# Side chains at the interface of a minibinder and YdaF

Target, the bacterial ribosomal N-acetyltransferase YdaF: MLTGPVLRTDRLVLRPLAPADAGPIAGYRSLPDVARYQSWEAFSPADAARLVAAQLGVVPDTPGTWLQLAITTDGGVVGDCGLHFLDDRQAELGVTLDPAHQGRGYAAEALRAVLDYLFGALGKHRVVATTDARNRPAAALFERLGFRREAHFVRNVWFKGGWGDEFLFARLAEEWARDRAR

Starting minibinder, 93 residues: DNFRRSYRSDNGFYTLRPVGAQGFYMLEIEFRDEDDYEYLDRRIRDYVRDEGFDANYYSNDGQRSILIFFRDRDDAEEVLDRFEDDILDALER

Folding the sequences together gives this model.
Amino acid sequence: MLTGPVLRTDRLVLRPLAPADAGPIAGYRSLPDVARYQSWEAFSPADAARLVAAQLGVVPDTPGTWLQLAITTDGGVVGDCGLHFLDDRQAELGVTLDPAHQGRGYAAEALRAVLDYLFGALGKHRVVATTDARNRPAAALFERLGFRREAHFVRNVWFKGGWGDEFLFARLAEEWARDRAR
Amino acid sequence: DNFRRSYRSDNGFYTLRPVGAQGFYMLEIEFRDEDDYEYLDRRIRDYVRDEGFDANYYSNDGQRSILIFFRDRDDAEEVLDRFEDDILDALER
Repeated sequence: MLTGPVLRTDRLVLRPLAPADAGPIAGYRSLPDVARYQSWEAFSPADAARLVAAQLGVVPDTPGTWLQLAITTDGGVVGDCGLHFLDDRQAELGVTLDPAHQGRGYAAEALRAVLDYLFGALGKHRVVATTDARNRPAAALFERLGFRREAHFVRNVWFKGGWGDEFLFARLAEEWARDRAR
Repeated sequence: DNFRRSYRSDNGFYTLRPVGAQGFYMLEIEFRDEDDYEYLDRRIRDYVRDEGFDANYYSNDGQRSILIFFRDRDDAEEVLDRFEDDILDALER
């Protein structure tokens, strides 16, 4: 069965990947608008199946490892979220939504549950996210979630045939605790 | 579970093994030859569908690869047993 967390919100269930998820994930990850700022050019059903196979049985919170969660509704998979455990105290996250389900607040809703998990259940001190500086929707999402933009890296990444800029966003456990208490 | 069946050559490979802690098995097959891939992808896909196996079937034409998740070891072995000779014929050319 599943060995990682199951995170529930009003509309979403976030859970570890399962074999049936590979098709939906390949479907939206292969779309040009989704792939534009991501590390992949194409994302086949076989690529998704390999991701799922690598994720089955992953024990969360091992430094240097990833946990990938499916973001689901009653209608199925709408996206996925990656948690990169940097060390005992820090994690990095990223989120991908199917464009058909964007604009409904799902990414923010999903990431609030993930932050509750990382800061609350796992006791992380700091969570980071790195975005392509041109990815304005991602930057806006992290700002809405209260992340501080800590850096603008100038031409620091070789990305799809050219040098690109990145933003670094960060959130501290104490900041998250203050927001939750309000 | 230490269960594994596999074969590898210069012409590709197959591996059938457990994945995850709790009851999934994956058959992965990759071919060097595109005609072998196209023939076996169609035949295995049709067999898995027509016999009604509880499985998730994925493939990539560009990589000439097939990945199938099964929830039952006996089902996974049945599918591999059914096609193993044909697969090995392709891999041992």

The binder laid three strands and their neighbouring loops against two helical stretches of YdaF, Pro19 to Gly23 and Pro45 to Ala53. Prolines, alanines, Val52 and the nearby Leu56 made this target surface largely nonpolar, while Ser44, Asp47 and Arg50 formed a polar edge.

All structures and outcomes here were computed, and none was measured in a laboratory. Each mutant carried one substitution in the binder and was compared with the reference, meaning the best design up to that point.

## The polar edge

Gln63Glu was predicted to boost binding greatly, and the mutant became the reference. The loop glutamine had hydrogen-bonded to target Asp47 and Arg50, whereas glutamate formed a salt bridge with the arginine. This placed a negative charge near Asp47, but the attraction apparently outweighed the repulsion.

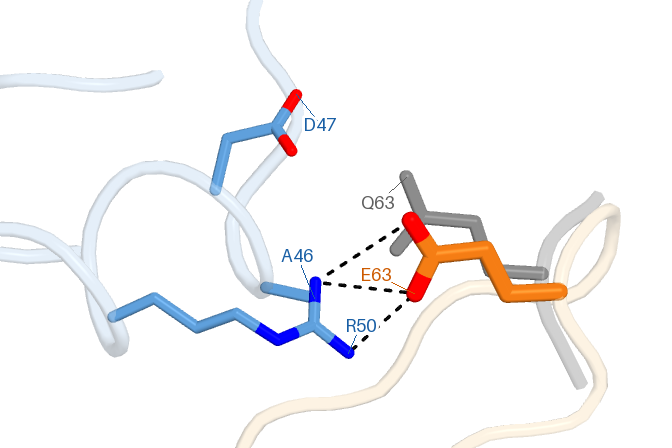
Gln63Glu, with the old side chain in gray, the new one in orange, and target Ala46, Asp47 and Arg50 in blue. Throughout, dashed lines are the polar contacts of just the one model drawn; the text follows the consensus of the predictions, so the two can differ.

## Around the target's Pro19

Asn56Val, in strand 4, was predicted to diminish binding. Both side chains rested against target Pro19, and binder Tyr58 and Asn60 even gained contacts, so the interface did not explain the loss. A more hydrophobic residue was not automatically a better partner for proline.

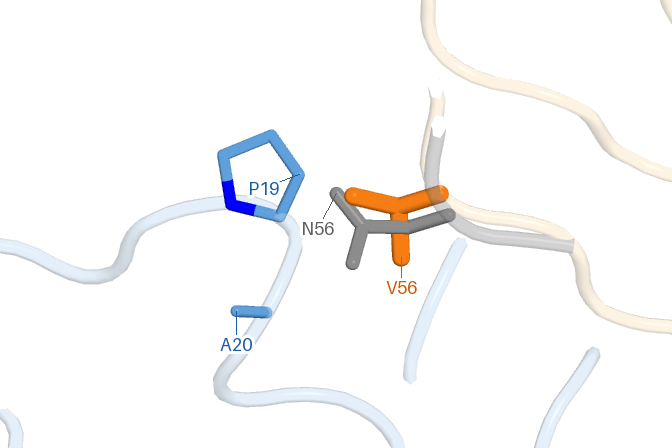
Asn56Val beside target Pro19 and Ala20.

For Phe69Ile, in strand 5, the prediction was severely impaired binding. The phenyl ring had spanned target Pro19, Ala49, Val52, Ala53 and Leu56, and without it the binder could not be placed reliably. The smaller, branched isoleucine probably could not cover so broad a patch.

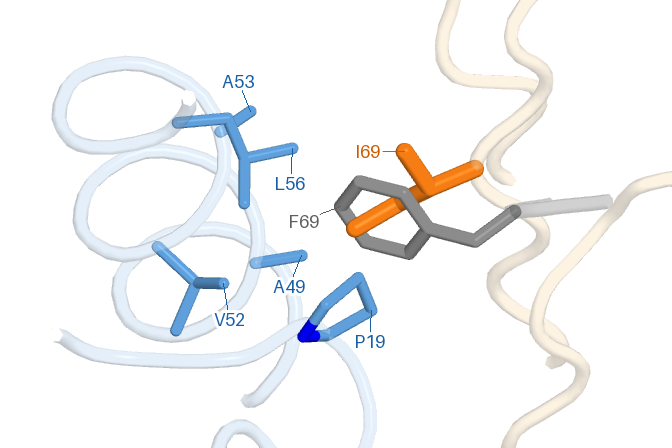
Phe69Ile with target Pro19, Ala49, Val52, Ala53 and Leu56.

Tyr58Phe, in strand 4, was predicted to be strongly deleterious. Phenylalanine preserved the packing against target Ala22, Pro45 and Ala49 but lacked the hydroxyl that had hydrogen-bonded to the backbone of Pro19. That bond seemed to be worth much more than a new contact between binder Asn60 and target Ala46.

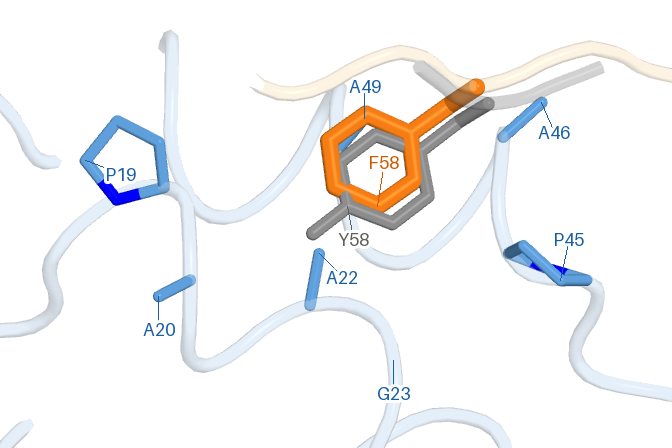
Tyr58Phe among target residues including Pro19, Ala22, Pro45 and Ala49.

Predicted binding diminished with Phe24Gly. The loop phenylalanine had leaned on target Pro19 and Leu56, while glycine made no lasting contact. Lost nonpolar packing was the likely cause, perhaps together with a looser loop.

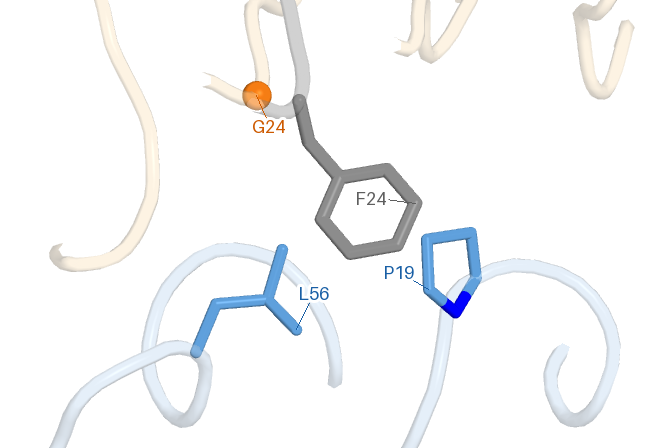
Phe24Gly near target Pro19 and Leu56.

## Strand 4 and the flanking loops

Ser59Gly was predicted to improve binding and joined Glu63 in the reference. Serine had only grazed target Pro45 and Ala46, but glycine made a backbone-to-backbone hydrogen bond with Ala46. Removing the side chain may have let strand 4 approach the start of the target helix, where backbone amides often lack partners.

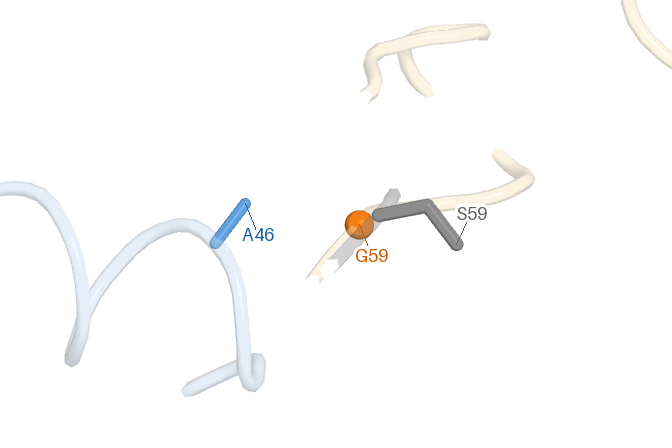
Ser59Gly next to target Ala46.

The loop substitution Ala21Asn was predicted to be beneficial and was also carried forward. Alanine had brushed target Met1 and Gly57, and asparagine brushed only Gly57. These faint contacts left the gain unexplained.

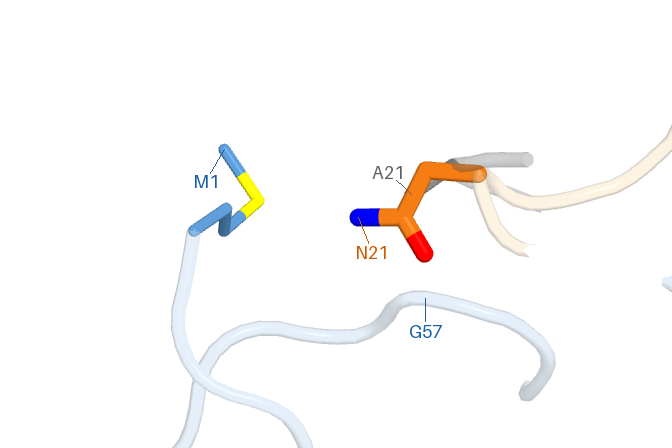
Ala21Asn with target Met1 and Gly57.

Glu63Gln, which restored the starting residue, was predicted to impair binding sharply. Hydrogen bonds to target Asp47 and Arg50 replaced the salt bridge, and binder Ser65 also bonded to Arg50, while binder Gly59 lost its backbone bond. Neutral hydrogen bonds again appeared to be a poor exchange for the charge pair.

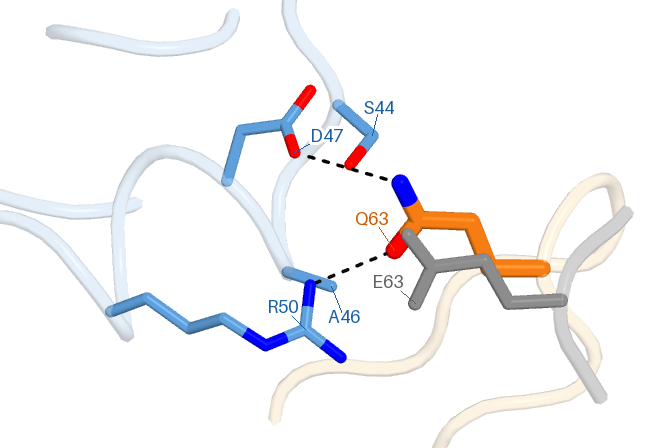
Glu63Gln facing target Ser44, Ala46, Asp47 and Arg50.

Phe24Val was predicted to be neutral, so the reference kept phenylalanine. Valine still reached target Leu56 but no longer Pro19. Elsewhere, binder Arg71 settled against that proline, and binder Phe69 lost touch with Leu56. Set beside the glycine mutant, this suggested that position 24 benefited from nonpolar packing but did not require a ring.

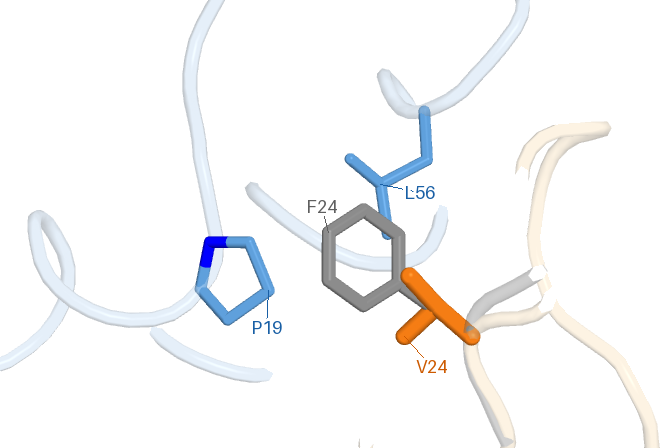
Phe24Val near target Pro19 and Leu56.

## Across the face of the sheet

Glu28Val, in strand 3, was predicted to diminish binding greatly. Glutamate had formed a salt bridge with target Arg50, and the mutant yielded no dependable model of the complex. A short, uncharged valine could not supply that pairing, which implied that binder Glu63 alone was not enough for the arginine.

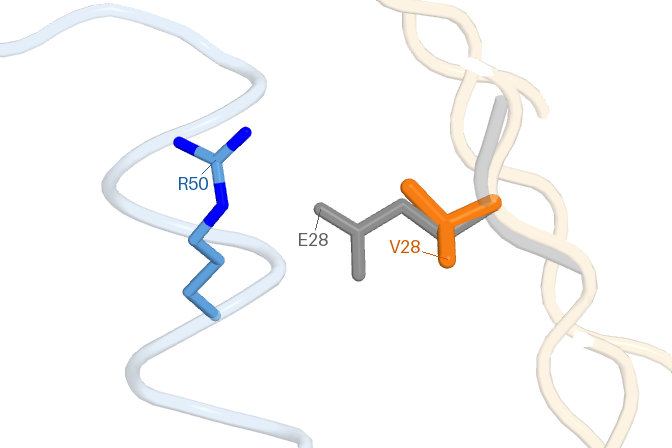
Glu28Val laid onto the reference's pose, with target Arg50.

A large predicted loss of binding followed Tyr58Leu. Of the tyrosine's partners on the target, leucine retained only Pro45, giving up Ala22, Ala49 and the hydrogen bond to Pro19. Binder Val19, Gly59 and Asn60 also lost interactions, while binder Asn21 gained some with target Leu56 and Gly57. The binder seemed to shift once both ring and hydroxyl were gone.

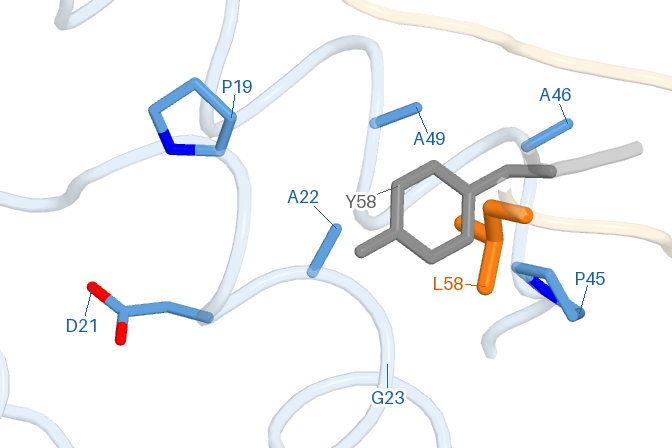
Tyr58Leu among target residues including Pro19, Ala22, Pro45 and Ala49.

Further along strand 4, Asn60Arg was predicted to be highly deleterious. Asparagine had both touched target Ser44 and hydrogen-bonded to it, whereas arginine only touched it. The short amide probably suited that distance better than a long, flexible, charged side chain did.

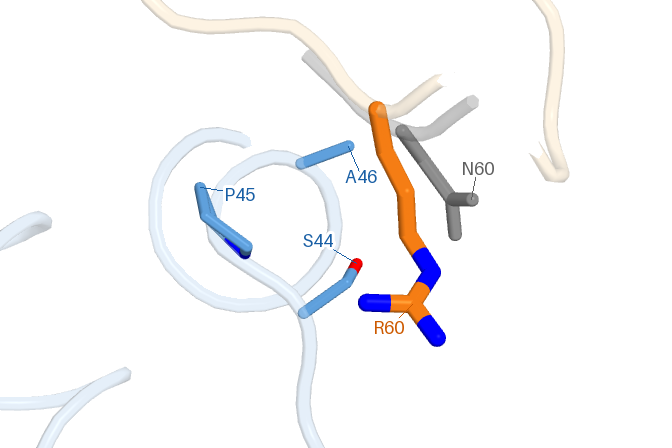
Asn60Arg beside target Ser44, Pro45 and Ala46.

Phe69Leu was predicted to impair binding severely. The ring's packing across both target helices gave way to an uncertain binding position. Leucine branches differently from isoleucine yet fared similarly, so the size and flat shape of phenylalanine seemed to matter beyond hydrophobicity alone.

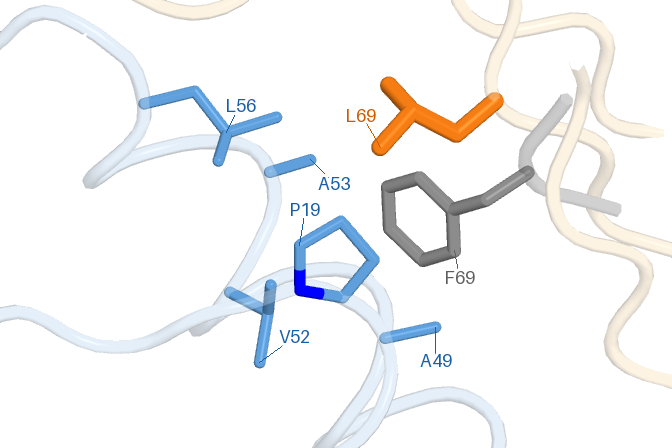
Phe69Leu with target Pro19, Ala49, Val52, Ala53 and Leu56.

With Met26Tyr, in strand 3, predicted binding was greatly diminished. Either residue lay against target Ala53, but in the mutant, binder Gly59 lost its bond to target Ala46 and binder Asn60 its packing against target Ser44. The bulkier, stiffer ring may have disturbed how the sheet sat on the helix.

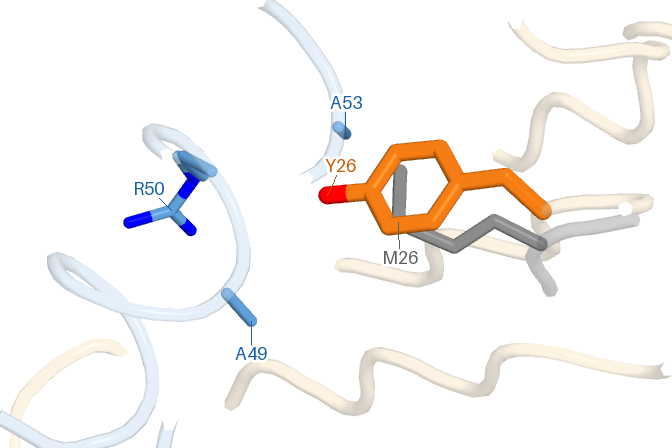
Met26Tyr opposite target Ala49, Arg50 and Ala53.

## From the target's Gly57 to its Pro19

Asn21Tyr was predicted to be deleterious. Where asparagine had merely skimmed target Gly57, tyrosine packed against both Gly57 and Met1. The contacts gave no clear reason for the decline, but they showed that more packing at the rim did not guarantee a better design.

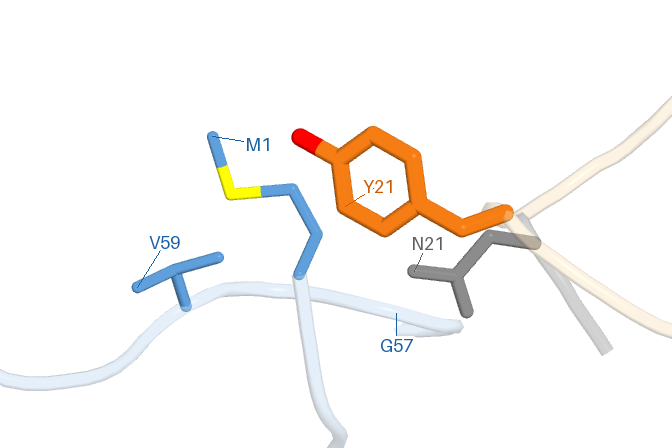
Asn21Tyr with target Met1, Gly57 and Val59.

In the same loop, Gly20Tyr was predicted to diminish binding sharply. Glycine had made only glancing contact with target Leu56 and Gly57, and the mutant could not be positioned with confidence. There may have been no room for a ring, or the loop may have needed backbone angles that favor glycine.

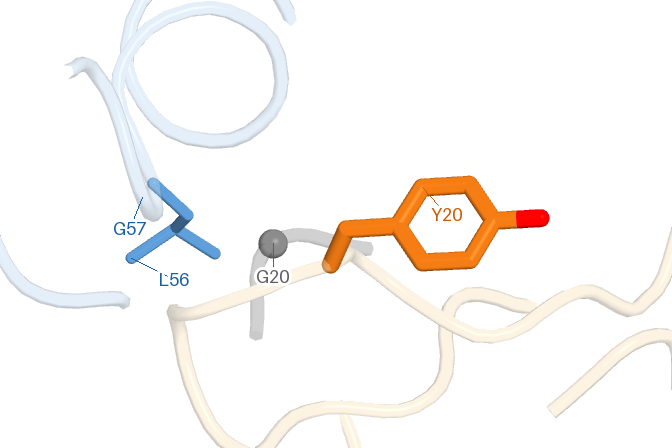
Gly20Tyr laid onto the reference's pose, with target Leu56 and Gly57.

Phe24Met was predicted to impair binding. Methionine kept the contact with target Pro19 and lost the one with Leu56, the reverse of valine. Glycine had also lost Leu56, so the variants together pointed to that leucine as the more important partner for position 24.

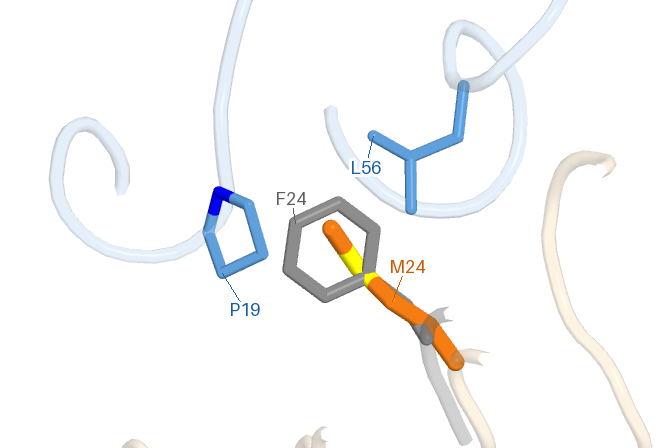
Phe24Met near target Pro19 and Leu56.

Tyr58Phe, now made in the reference carrying Asn21 and Gly59, was again predicted to be strongly deleterious. The ring still met target Ala22, Pro45 and Ala49, but the hydrogen bond to Pro19 disappeared. At target Ala46, binder Asn60 gained packing while binder Gly59 lost its backbone bond. The hydroxyl thus appeared important in both backgrounds.

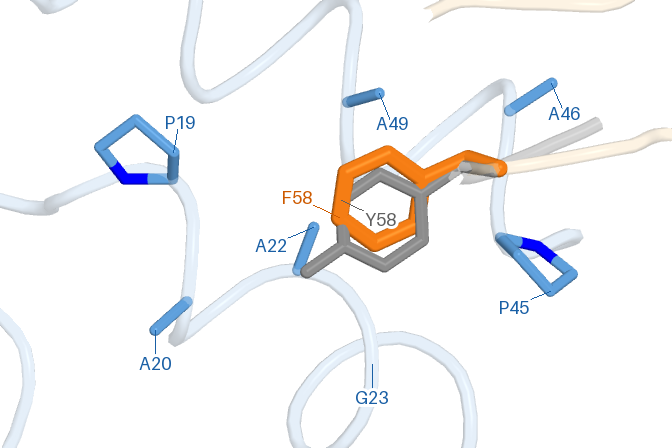
Tyr58Phe in the later reference, with target residues including Pro19, Ala22, Pro45 and Ala46.

## The whole interface

The best design combined Ala21Asn, Ser59Gly and Gln63Glu. Together they were predicted to improve binding greatly over the start, and the interface was modelled with confidence.

Final sequence: DNFRRSYRSDNGFYTLRPVGNQGFYMLEIEFRDEDDYEYLDRRIRDYVRDEGFDANYYGNDGERSILIFFRDRDDAEEVLDRFEDDILDALER

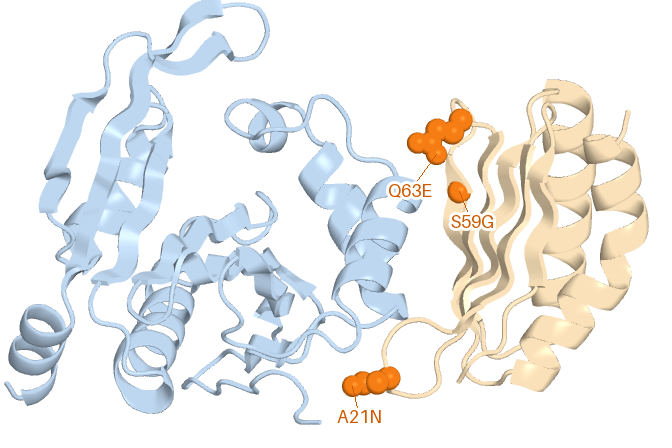
The final complex, with the target in pale blue, the binder in pale orange and the side chains that differ from the start as orange spheres.

Over YdaF's nonpolar surface, the predictions favored two aromatic anchors on the binder: Phe69 spanning the helices, and Tyr58 with its hydroxyl bonded to the target backbone. Binder Val19, Met26 and Leu67 packed around them, along with phenylalanine or valine at position 24 to reach target Leu56. At the polar edge, the preferred binder offered both Glu28 and Glu63 to target Arg50, Asn60 to target Ser44, and the backbone of Gly59 to target Ala46. Asparagine was the best residue tried at binder positions 21 and 56, for reasons the contacts did not reveal.

The predictions argued against neutralizing either glutamate, removing the hydroxyl at position 58, or trading either anchor for a branched aliphatic residue. They also disfavored glycine or methionine at position 24, tyrosine at 20, 21 or 26, and arginine at 60.